# A helical minibinder against a bacteriophage protein

The starting design is an 81-residue, three-helix minibinder. Its hydrophobic third helix lies along nonpolar helices of the target, a bacteriophage protein from the Rhizobium/Agrobacterium group, while its first two helices add contacts at the margins.

Target sequence: MSEFEINDVKYRAEQLDAMQQFHVARRIAPVIAVVPNVLKSIKGDIGALQPLLEIVGKMPDDDVNYIISECMSVVYRLDGPGYVRVWTRGTNKPMFADMDMTVLLRIVFQVVSDNLLPFMSAGQQASPDQKPA

Starting binder: NKKEEKKEEKKVKKELKEFLKEVEEFLKKERKKGMSEELFEQGMILRNFFDKIIDKVSKKQAKVLFLILIIAIIVIIYMSN

Predicted structure:
Amino acid sequence: MSEFEINDVKYRAEQLDAMQQFHVARRIAPVIAVVPNVLKSIKGDIGALQPLLEIVGKMPDDDVNYIISECMSVVYRLDGPGYVRVWTRGTNKPMFADMDMTVLLRIVFQVVSDNLLPFMSAGQQASPDQKPA
Amino acid sequence: NKKEEKKEEKKVKKELKEFLKEVEEFLKKERKKGMSEELFEQGMILRNFFDKIIDKVSKKQAKVLFLILIIAIIVIIYMSN
Repeated sequence: MSEFEINDVKYRAEQLDAMQQFHVARRIAPVIAVVPNVLKSIKGDIGALQPLLEIVGKMPDDDVNYIISECMSVVYRLDGPGYVRVWTRGTNKPMFADMDMTVLLRIVFQVVSDNLLPFMSAGQQASPDQKPA
Repeated sequence: NKKEEKKEEKKVKKELKEFLKEVEEFLKKERKKGMSEELFEQGMILRNFFDKIIDKVSKKQAKVLFLILIIAIIVIIYMSN
């Protein structure tokens, strides 16, 4: 559970459950895997970015939408007397008009950061049932 | 249809450029907190590349690009700690 503020609006994010963490982490793992090597080489060769650009070209919209939707699904914001959900599954839209793309990205950053750090440690050990088909 | 799609794309790209400014501010703060000069420079180069290409990519590609940027920033934080 984390609390944060964006544009004077108070947000609260619960933790992703184990299945959500697993499926989100599985989809972002390819990016995590290449970033350190990209950074090490980026000063000497801008071509070092090619693995990231390949992911941009190949990542299905469904994976992108899944990551965003699952992250947003655990987020609430203070609205009047209490906290209200910011997202309804299947809409692919925020429930509040002032939540533009920057707000969405800041929220996703917070949720992934909160759940990614534990998974980065666990990801080194990889779940036995995560085998590719 | 084209008109609405182009208007939305322009709006999203403007918002993403604002997010890139926030990324720059974030990296500067992390440098003050003790992030290495090397990692700071690497992160800034990545951020600046995204800034150069944002106007050249489609709205779909921009969504993926910035999701990747977020994940990269998180990795940078992990490497800094």

All structures here are predicted, and every verdict on binding is computed from them rather than measured. Each trial alters the best binder so far, called the parent sequence.

## 1. p.Ile45Leu/p.Leu46Met

In helix 2, Ile45 touches target Ile42 and Lys43, and Leu46 touches target Leu39 and Ile42. Computed binding holds level, so the parent stays. Leu45 keeps the same partners and Met46 reaches target Val38, Leu49 and Leu52, apparently an even exchange of nonpolar contacts.

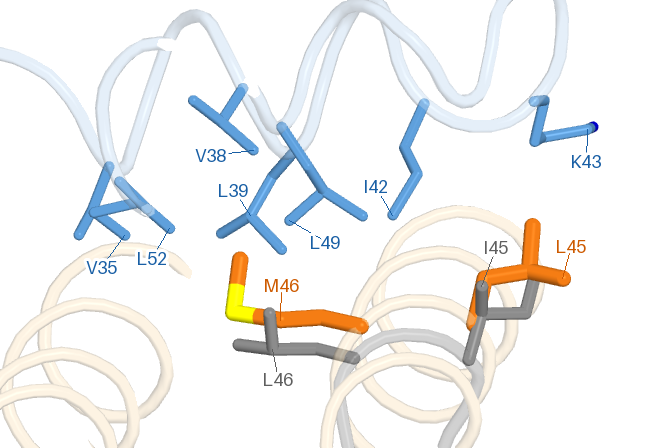
The p.Ile45Leu/p.Leu46Met site, with old side chains gray, new ones orange, and target residues including Leu39, Ile42 and Lys43 blue. Dashes in these pictures mark polar contacts in a single prediction; some don't hold up in repeat predictions, and the text doesn't count them.

## 2. p.Glu15Tyr

Glu15, in helix 1, hydrogen-bonds to the backbone of target Met101 but sits near the like-charged target Asp100. The calculation is indifferent to tyrosine, which only grazes target Thr102 and Leu105. Relief from repulsion may offset the lost bond.

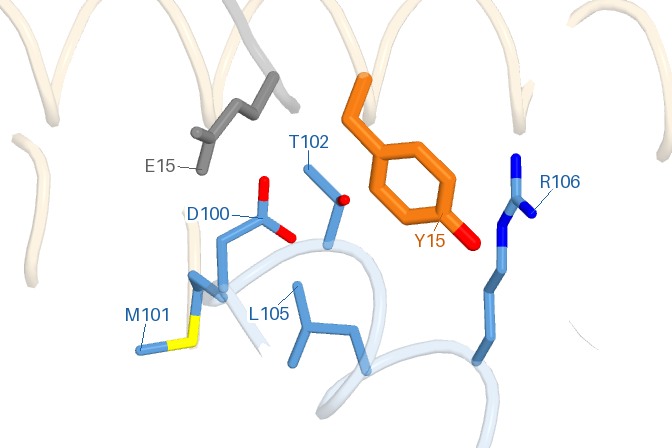
Substitution p.Glu15Tyr beside target Asp100, Met101 and Thr102.

## 3. p.Ile71Trp

Ile71, in helix 3, rests against target Ile28 and Val31. Computed binding drops sharply. Tryptophan reaches target Ile32, Val35, Val112 and Met120, but binder positions 68, 72 and 79 lose contacts, suggesting that its bulk unseats the helix.

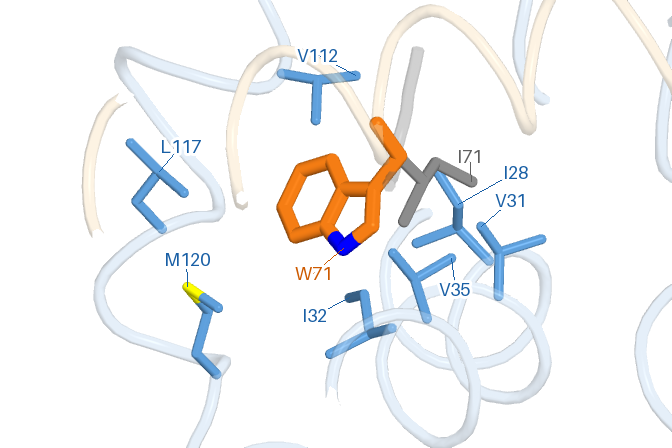
Substitution p.Ile71Trp among target Ile28, Val31 and Val112.

## 4. p.Glu15Gln/p.Ala72Gln

Glu15 adjoins target Asp100 and Met101, while Ala72, in helix 3, meets target Val35. The pair is strongly disfavored by the calculation. Gln72 extends to target Leu39, and helix 2 loses its salt bridges to target Lys43. Crowding at position 72 is plausible, though not isolated.

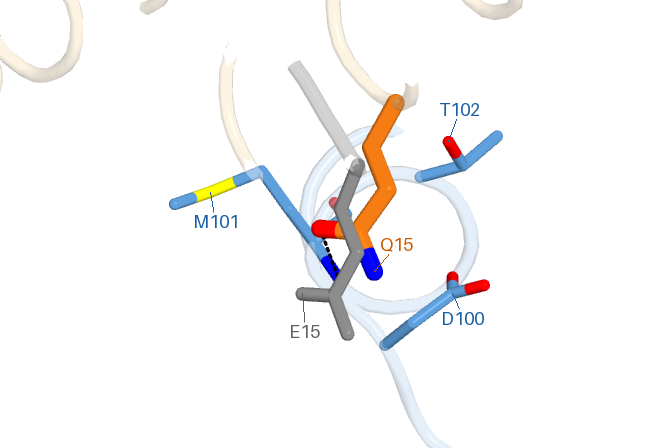
Substitution p.Glu15Gln near target Asp100, Met101 and Thr102.

## 5. p.Ile54Val/p.Val64Lys/p.Ile74Val

Ile54, in helix 2, has no stable target partner. In helix 3, binder Val64 touches target Val56, Met59 and Val64, and Ile74 touches target Phe109 and Val112. Computed binding goes up, and all three substitutions enter the parent sequence.

Lys64 forms a salt bridge with target Asp61 and hydrogen-bonds to the backbone of target Val56 and Met59. Val74 adds target Ser113, Leu116 and Leu117. Charge pairing and closer seating could both contribute.

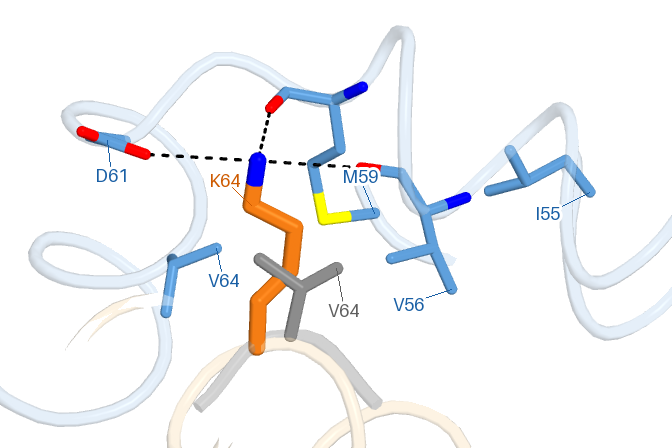
Substitution p.Val64Lys with target Val56, Met59 and Asp61.

## 6. p.Glu15Arg

Glu15, still near target Asp100, now also makes a backbone hydrogen bond to target Thr102. Reversing its charge leaves computed binding about the same. Arg15 merely brushes target Thr102 and forms no salt bridge, which may explain the absence of a gain.

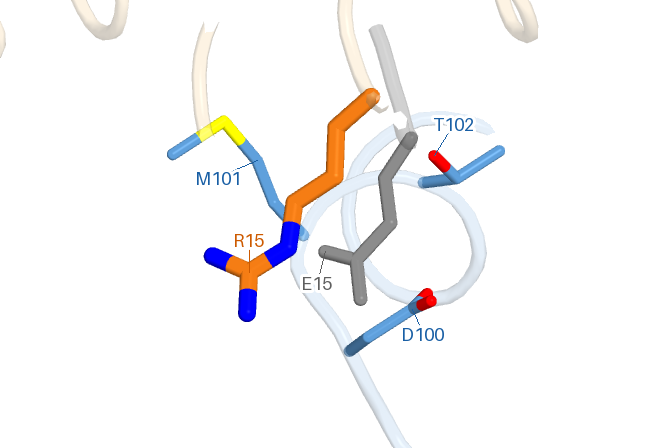
Substitution p.Glu15Arg beside target Asp100, Met101 and Thr102.

## 7. p.Phe26Ile/p.Ile68Val

Phe26, in helix 1, scarcely reaches target Phe109; Ile68, in helix 3, contacts target Val31, Leu52, Ile55 and Val56. The calculation favors the pair, and both are carried forward. Ile26 settles against target Phe109, while Val68 retains target Val31 and Val56. Smaller branched side chains may fit better, though either substitution could be responsible.

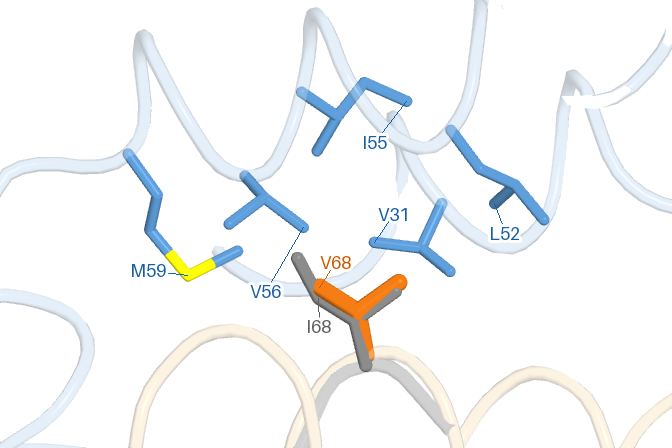
Substitution p.Ile68Val among target Val31, Leu52 and Val56.

## 8. p.Leu67Trp/p.Ile71Glu/p.Val74Leu

Along helix 3, Leu67 meets target Val64 and Ile67, Ile71 meets target Ile28 and Val31, and Val74 lies by target Phe109 and Val112. Computed binding goes down. Trp67 spreads to further partners, while Glu71 and Leu74 keep the old ones. Burying a carboxylate is a likely cost, as is added bulk.

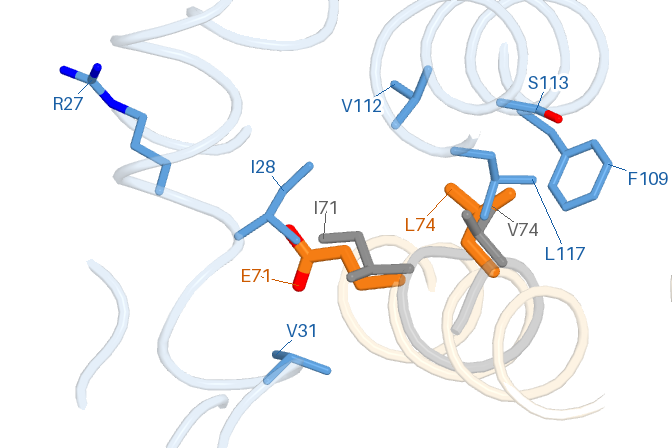
Substitutions p.Ile71Glu/p.Val74Leu with target Ile28, Val31, Phe109 and Val112.

## 9. p.Leu67Asp/p.Val75Ile/p.Tyr78Ile

Leu67 contacts target Val64 and Ile67. Farther along helix 3, Val75 touches target Ile32 and Val35, and Tyr78 lies on target Leu117 and hydrogen-bonds to the backbone of target Met120. The calculation heavily disfavors this set. No reliable pose emerges, so contacts cannot explain the loss, although aspartate seems ill suited to a nonpolar site.

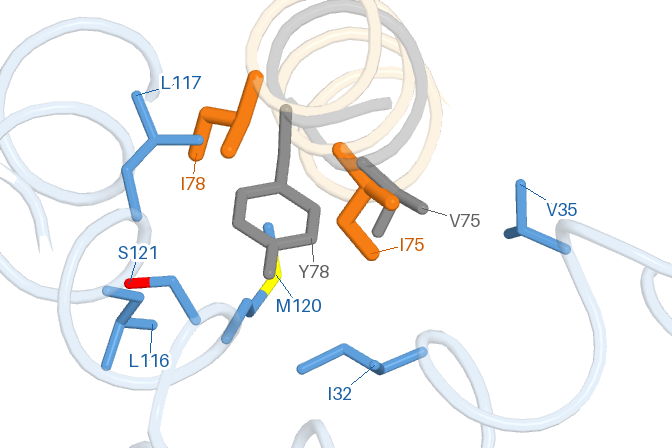
Substitutions p.Val75Ile/p.Tyr78Ile laid onto the parent's pose, near target Ile32, Val35 and Met120.

## 10. p.Phe49Leu/p.Ile70Lys

Phe49, in helix 2, covers target Ile46, Leu49 and Leu53; Ile70, in helix 3, meets target Leu105, Val108 and Phe109. Computed binding falls. Binder Leu49 shifts toward target Ile42, and Lys70 loses target Val108. A charge amid hydrophobic neighbors is the likelier problem, but it is not tested alone.

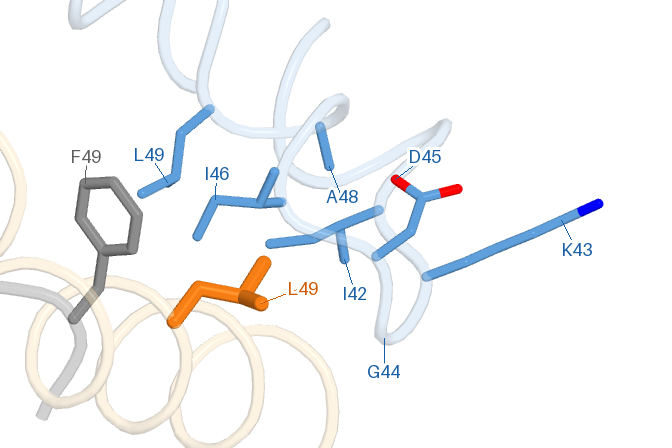
Substitution p.Phe49Leu beside target Ile42, Ile46 and Leu49.

## 11. p.Lys64Glu

Lys64 pairs with target Asp61 and donates a hydrogen bond to the backbone of target Met59. Glutamate is disfavored by the calculation. Both interactions vanish and like charges now face each other, so this single substitution points to charge complementarity at position 64.

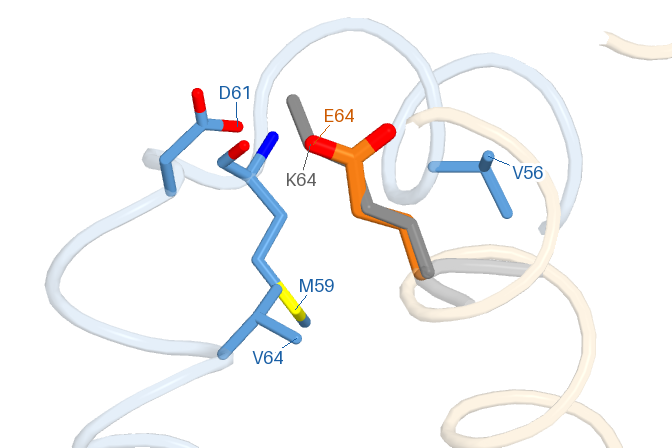
Substitution p.Lys64Glu near target Met59, Asp61 and Val64.

## 12. p.Glu15Ile/p.Glu22Thr/p.Leu67Glu

In helix 1, Glu15 borders target Asp100 to Thr102 and Glu22 skims target Arg106, while Leu67 of helix 3 sits against target Val64 and Ile67. Computed binding goes down steeply. The binder cannot be placed with confidence; as in trial 9, an acid at position 67 is a suspected but unproven cause.

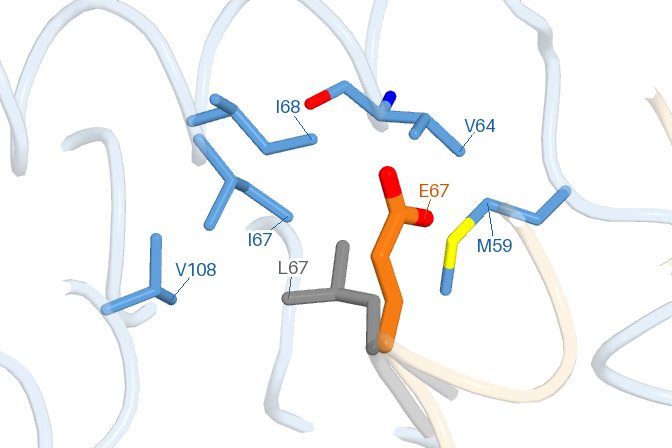
Substitution p.Leu67Glu laid onto the parent's pose, near target Val64 and Ile67.

## 13. p.Gln42Tyr/p.Ile70Trp/p.Tyr78Met

Gln42, in helix 2, hydrogen-bonds to the backbone of target Leu39, as Tyr78 does to that of target Met120. Ile70 touches target Leu105, Val108 and Phe109. The combination is strongly disfavored by the calculation. Both hydrogen bonds disappear and Trp70 misses target Val108, so lost polar anchoring and poor fit may add together.

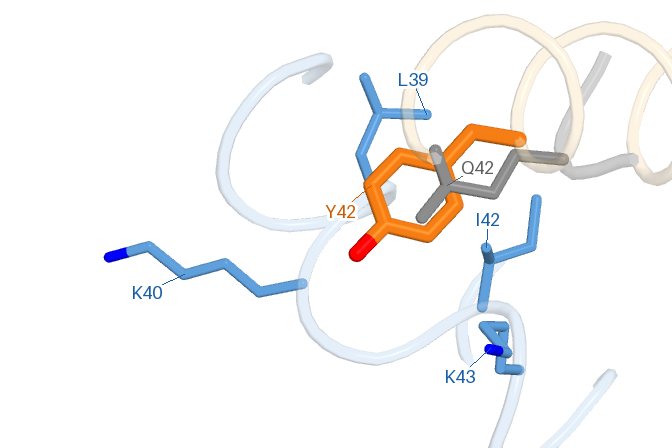
Substitution p.Gln42Tyr with target Leu39, Ile42 and Lys43.

## 14. p.Glu15Tyr/p.Ala72Ile/p.Val75Met

Glu15 adjoins target Asp100 and Met101, Ala72 lightly touches target Val31 and Val35, and Val75 meets target Ile32 and Val35. Computed binding declines. Ile72 presses on target Val35, Met75 adds target Met120, and binder Met79 loses target Pro36. Since Tyr15 alone is neutral in an earlier parent, extra bulk on helix 3 is the more probable cause.

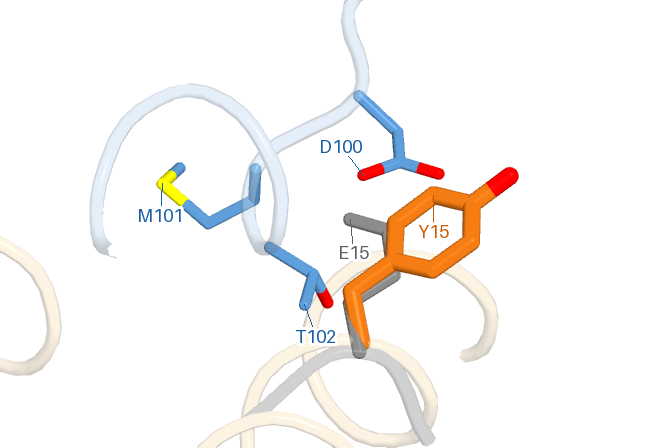
Substitution p.Glu15Tyr near target Asp100, Met101 and Thr102.

## 15. p.Phe49Gln

The ring of Phe49 spans target Ile46, Leu49 and Leu53. Replacing it hardly moves computed binding. Gln49 makes little contact, but binder Phe50 and Ile53 take up target Leu49 and Leu53, perhaps compensating.

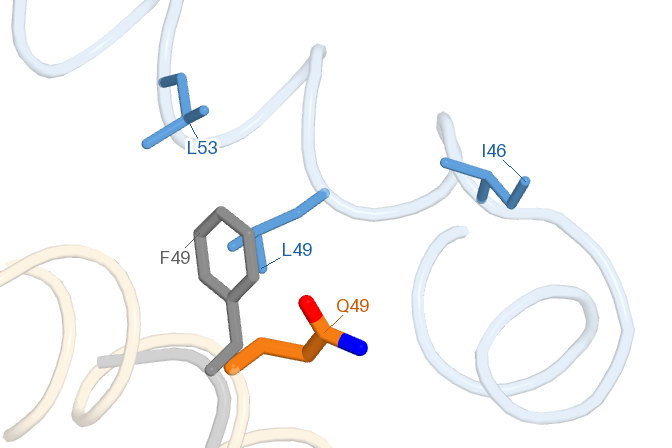
Substitution p.Phe49Gln beside target Ile46, Leu49 and Leu53.

## 16. p.Glu18Ile/p.Lys64Arg

Glu18, in helix 1, touches target Thr102, and Lys64 bridges to target Asp61. The calculation shows no clear preference, and the parent stays. Ile18 keeps its partner, while Arg64 preserves the salt bridge and bonds to the target backbone, suggesting that either long cation serves.

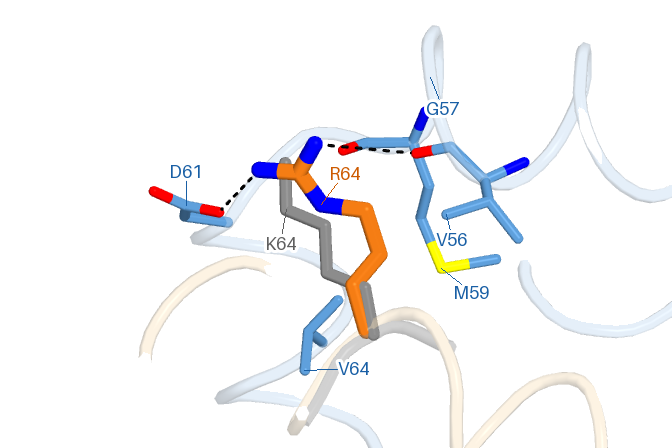
Substitution p.Lys64Arg with target Val56, Met59 and Asp61.

## 17. p.Glu18Gln/p.Val68Leu/p.Ile76Lys

Glu18 meets target Thr102; in helix 3, Val68 touches target Val31 and Val56, and Ile76 touches target Leu39. A large fall in computed binding follows. With no dependable pose, the cause is uncertain, although the charge at position 76 or the altered shape at 68 could disrupt packing.

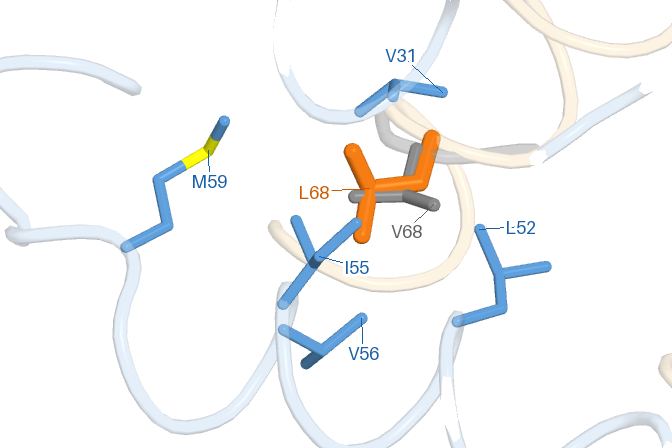
Substitution p.Val68Leu with target Val31, Leu52 and Val56.

## 18. p.Phe66Met

Phe66, in helix 3, leans on target Leu105. Methionine is favored by the calculation and joins the parent sequence. It keeps the same partner, while binder Lys64 gains packing against target Met59 and binder Lys63 loses contacts. Removing the ring may let the helix settle, but the contacts offer no clear explanation.

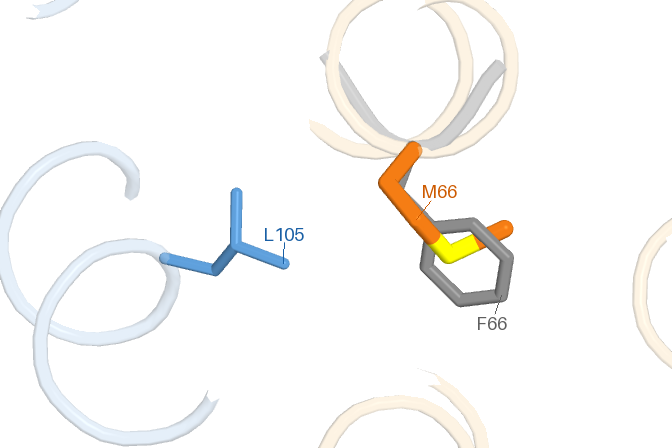
Substitution p.Phe66Met beside target Leu105.

## 19. p.Met66Ala

Met66 rests on target Leu105. With alanine, computed binding is essentially unchanged, and methionine stays. Ala66 hardly reaches that leucine, suggesting that the previous gain owes more to removing phenylalanine than to methionine's own packing.

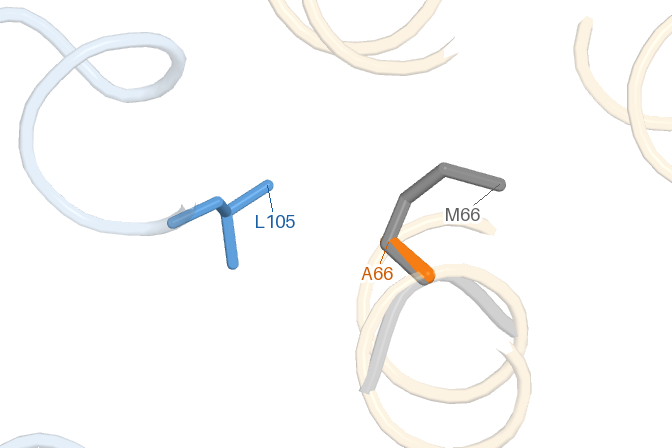
Substitution p.Met66Ala beside target Leu105.

## What this target wants from a binder

The best design comes from trial 18 and carries p.Phe26Ile/p.Ile54Val/p.Val64Lys/p.Phe66Met/p.Ile68Val/p.Ile74Val. The calculation favors it far above the start and predicts its interface with confidence.

Final binder: NKKEEKKEEKKVKKELKEFLKEVEEILKKERKKGMSEELFEQGMILRNFFDKIVDKVSKKQAKKLMLVLIIAIVVIIYMSN

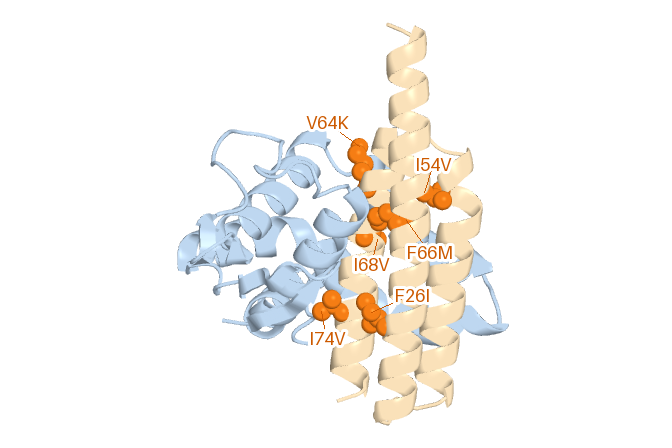
The final complex, with the target pale blue, the binder pale orange and side chains that differ from the start as orange spheres.

The predictions favor an interface carried by helix 3, with modest aliphatic side chains at binder positions 67, 68, 70, 71, 74, 75 and 76, alanine at 72 and tyrosine retained at 78. Much of this evidence comes from combined substitutions. Position 64 suits lysine or arginine, which can reach target Asp61 and the nearby backbone, and position 66 suits methionine or alanine over phenylalanine.

On the flanking helices, the favored design sets Ile26 against target Phe109 and Gln42 against the backbone of target Leu39, while binder positions 15, 45, 46 and 49 tolerate some change. The predictions argue against an acid at 64 and tryptophan at 71, and more tentatively against charge or added bulk elsewhere on the hydrophobic face of helix 3, even when a larger side chain touches more of the target.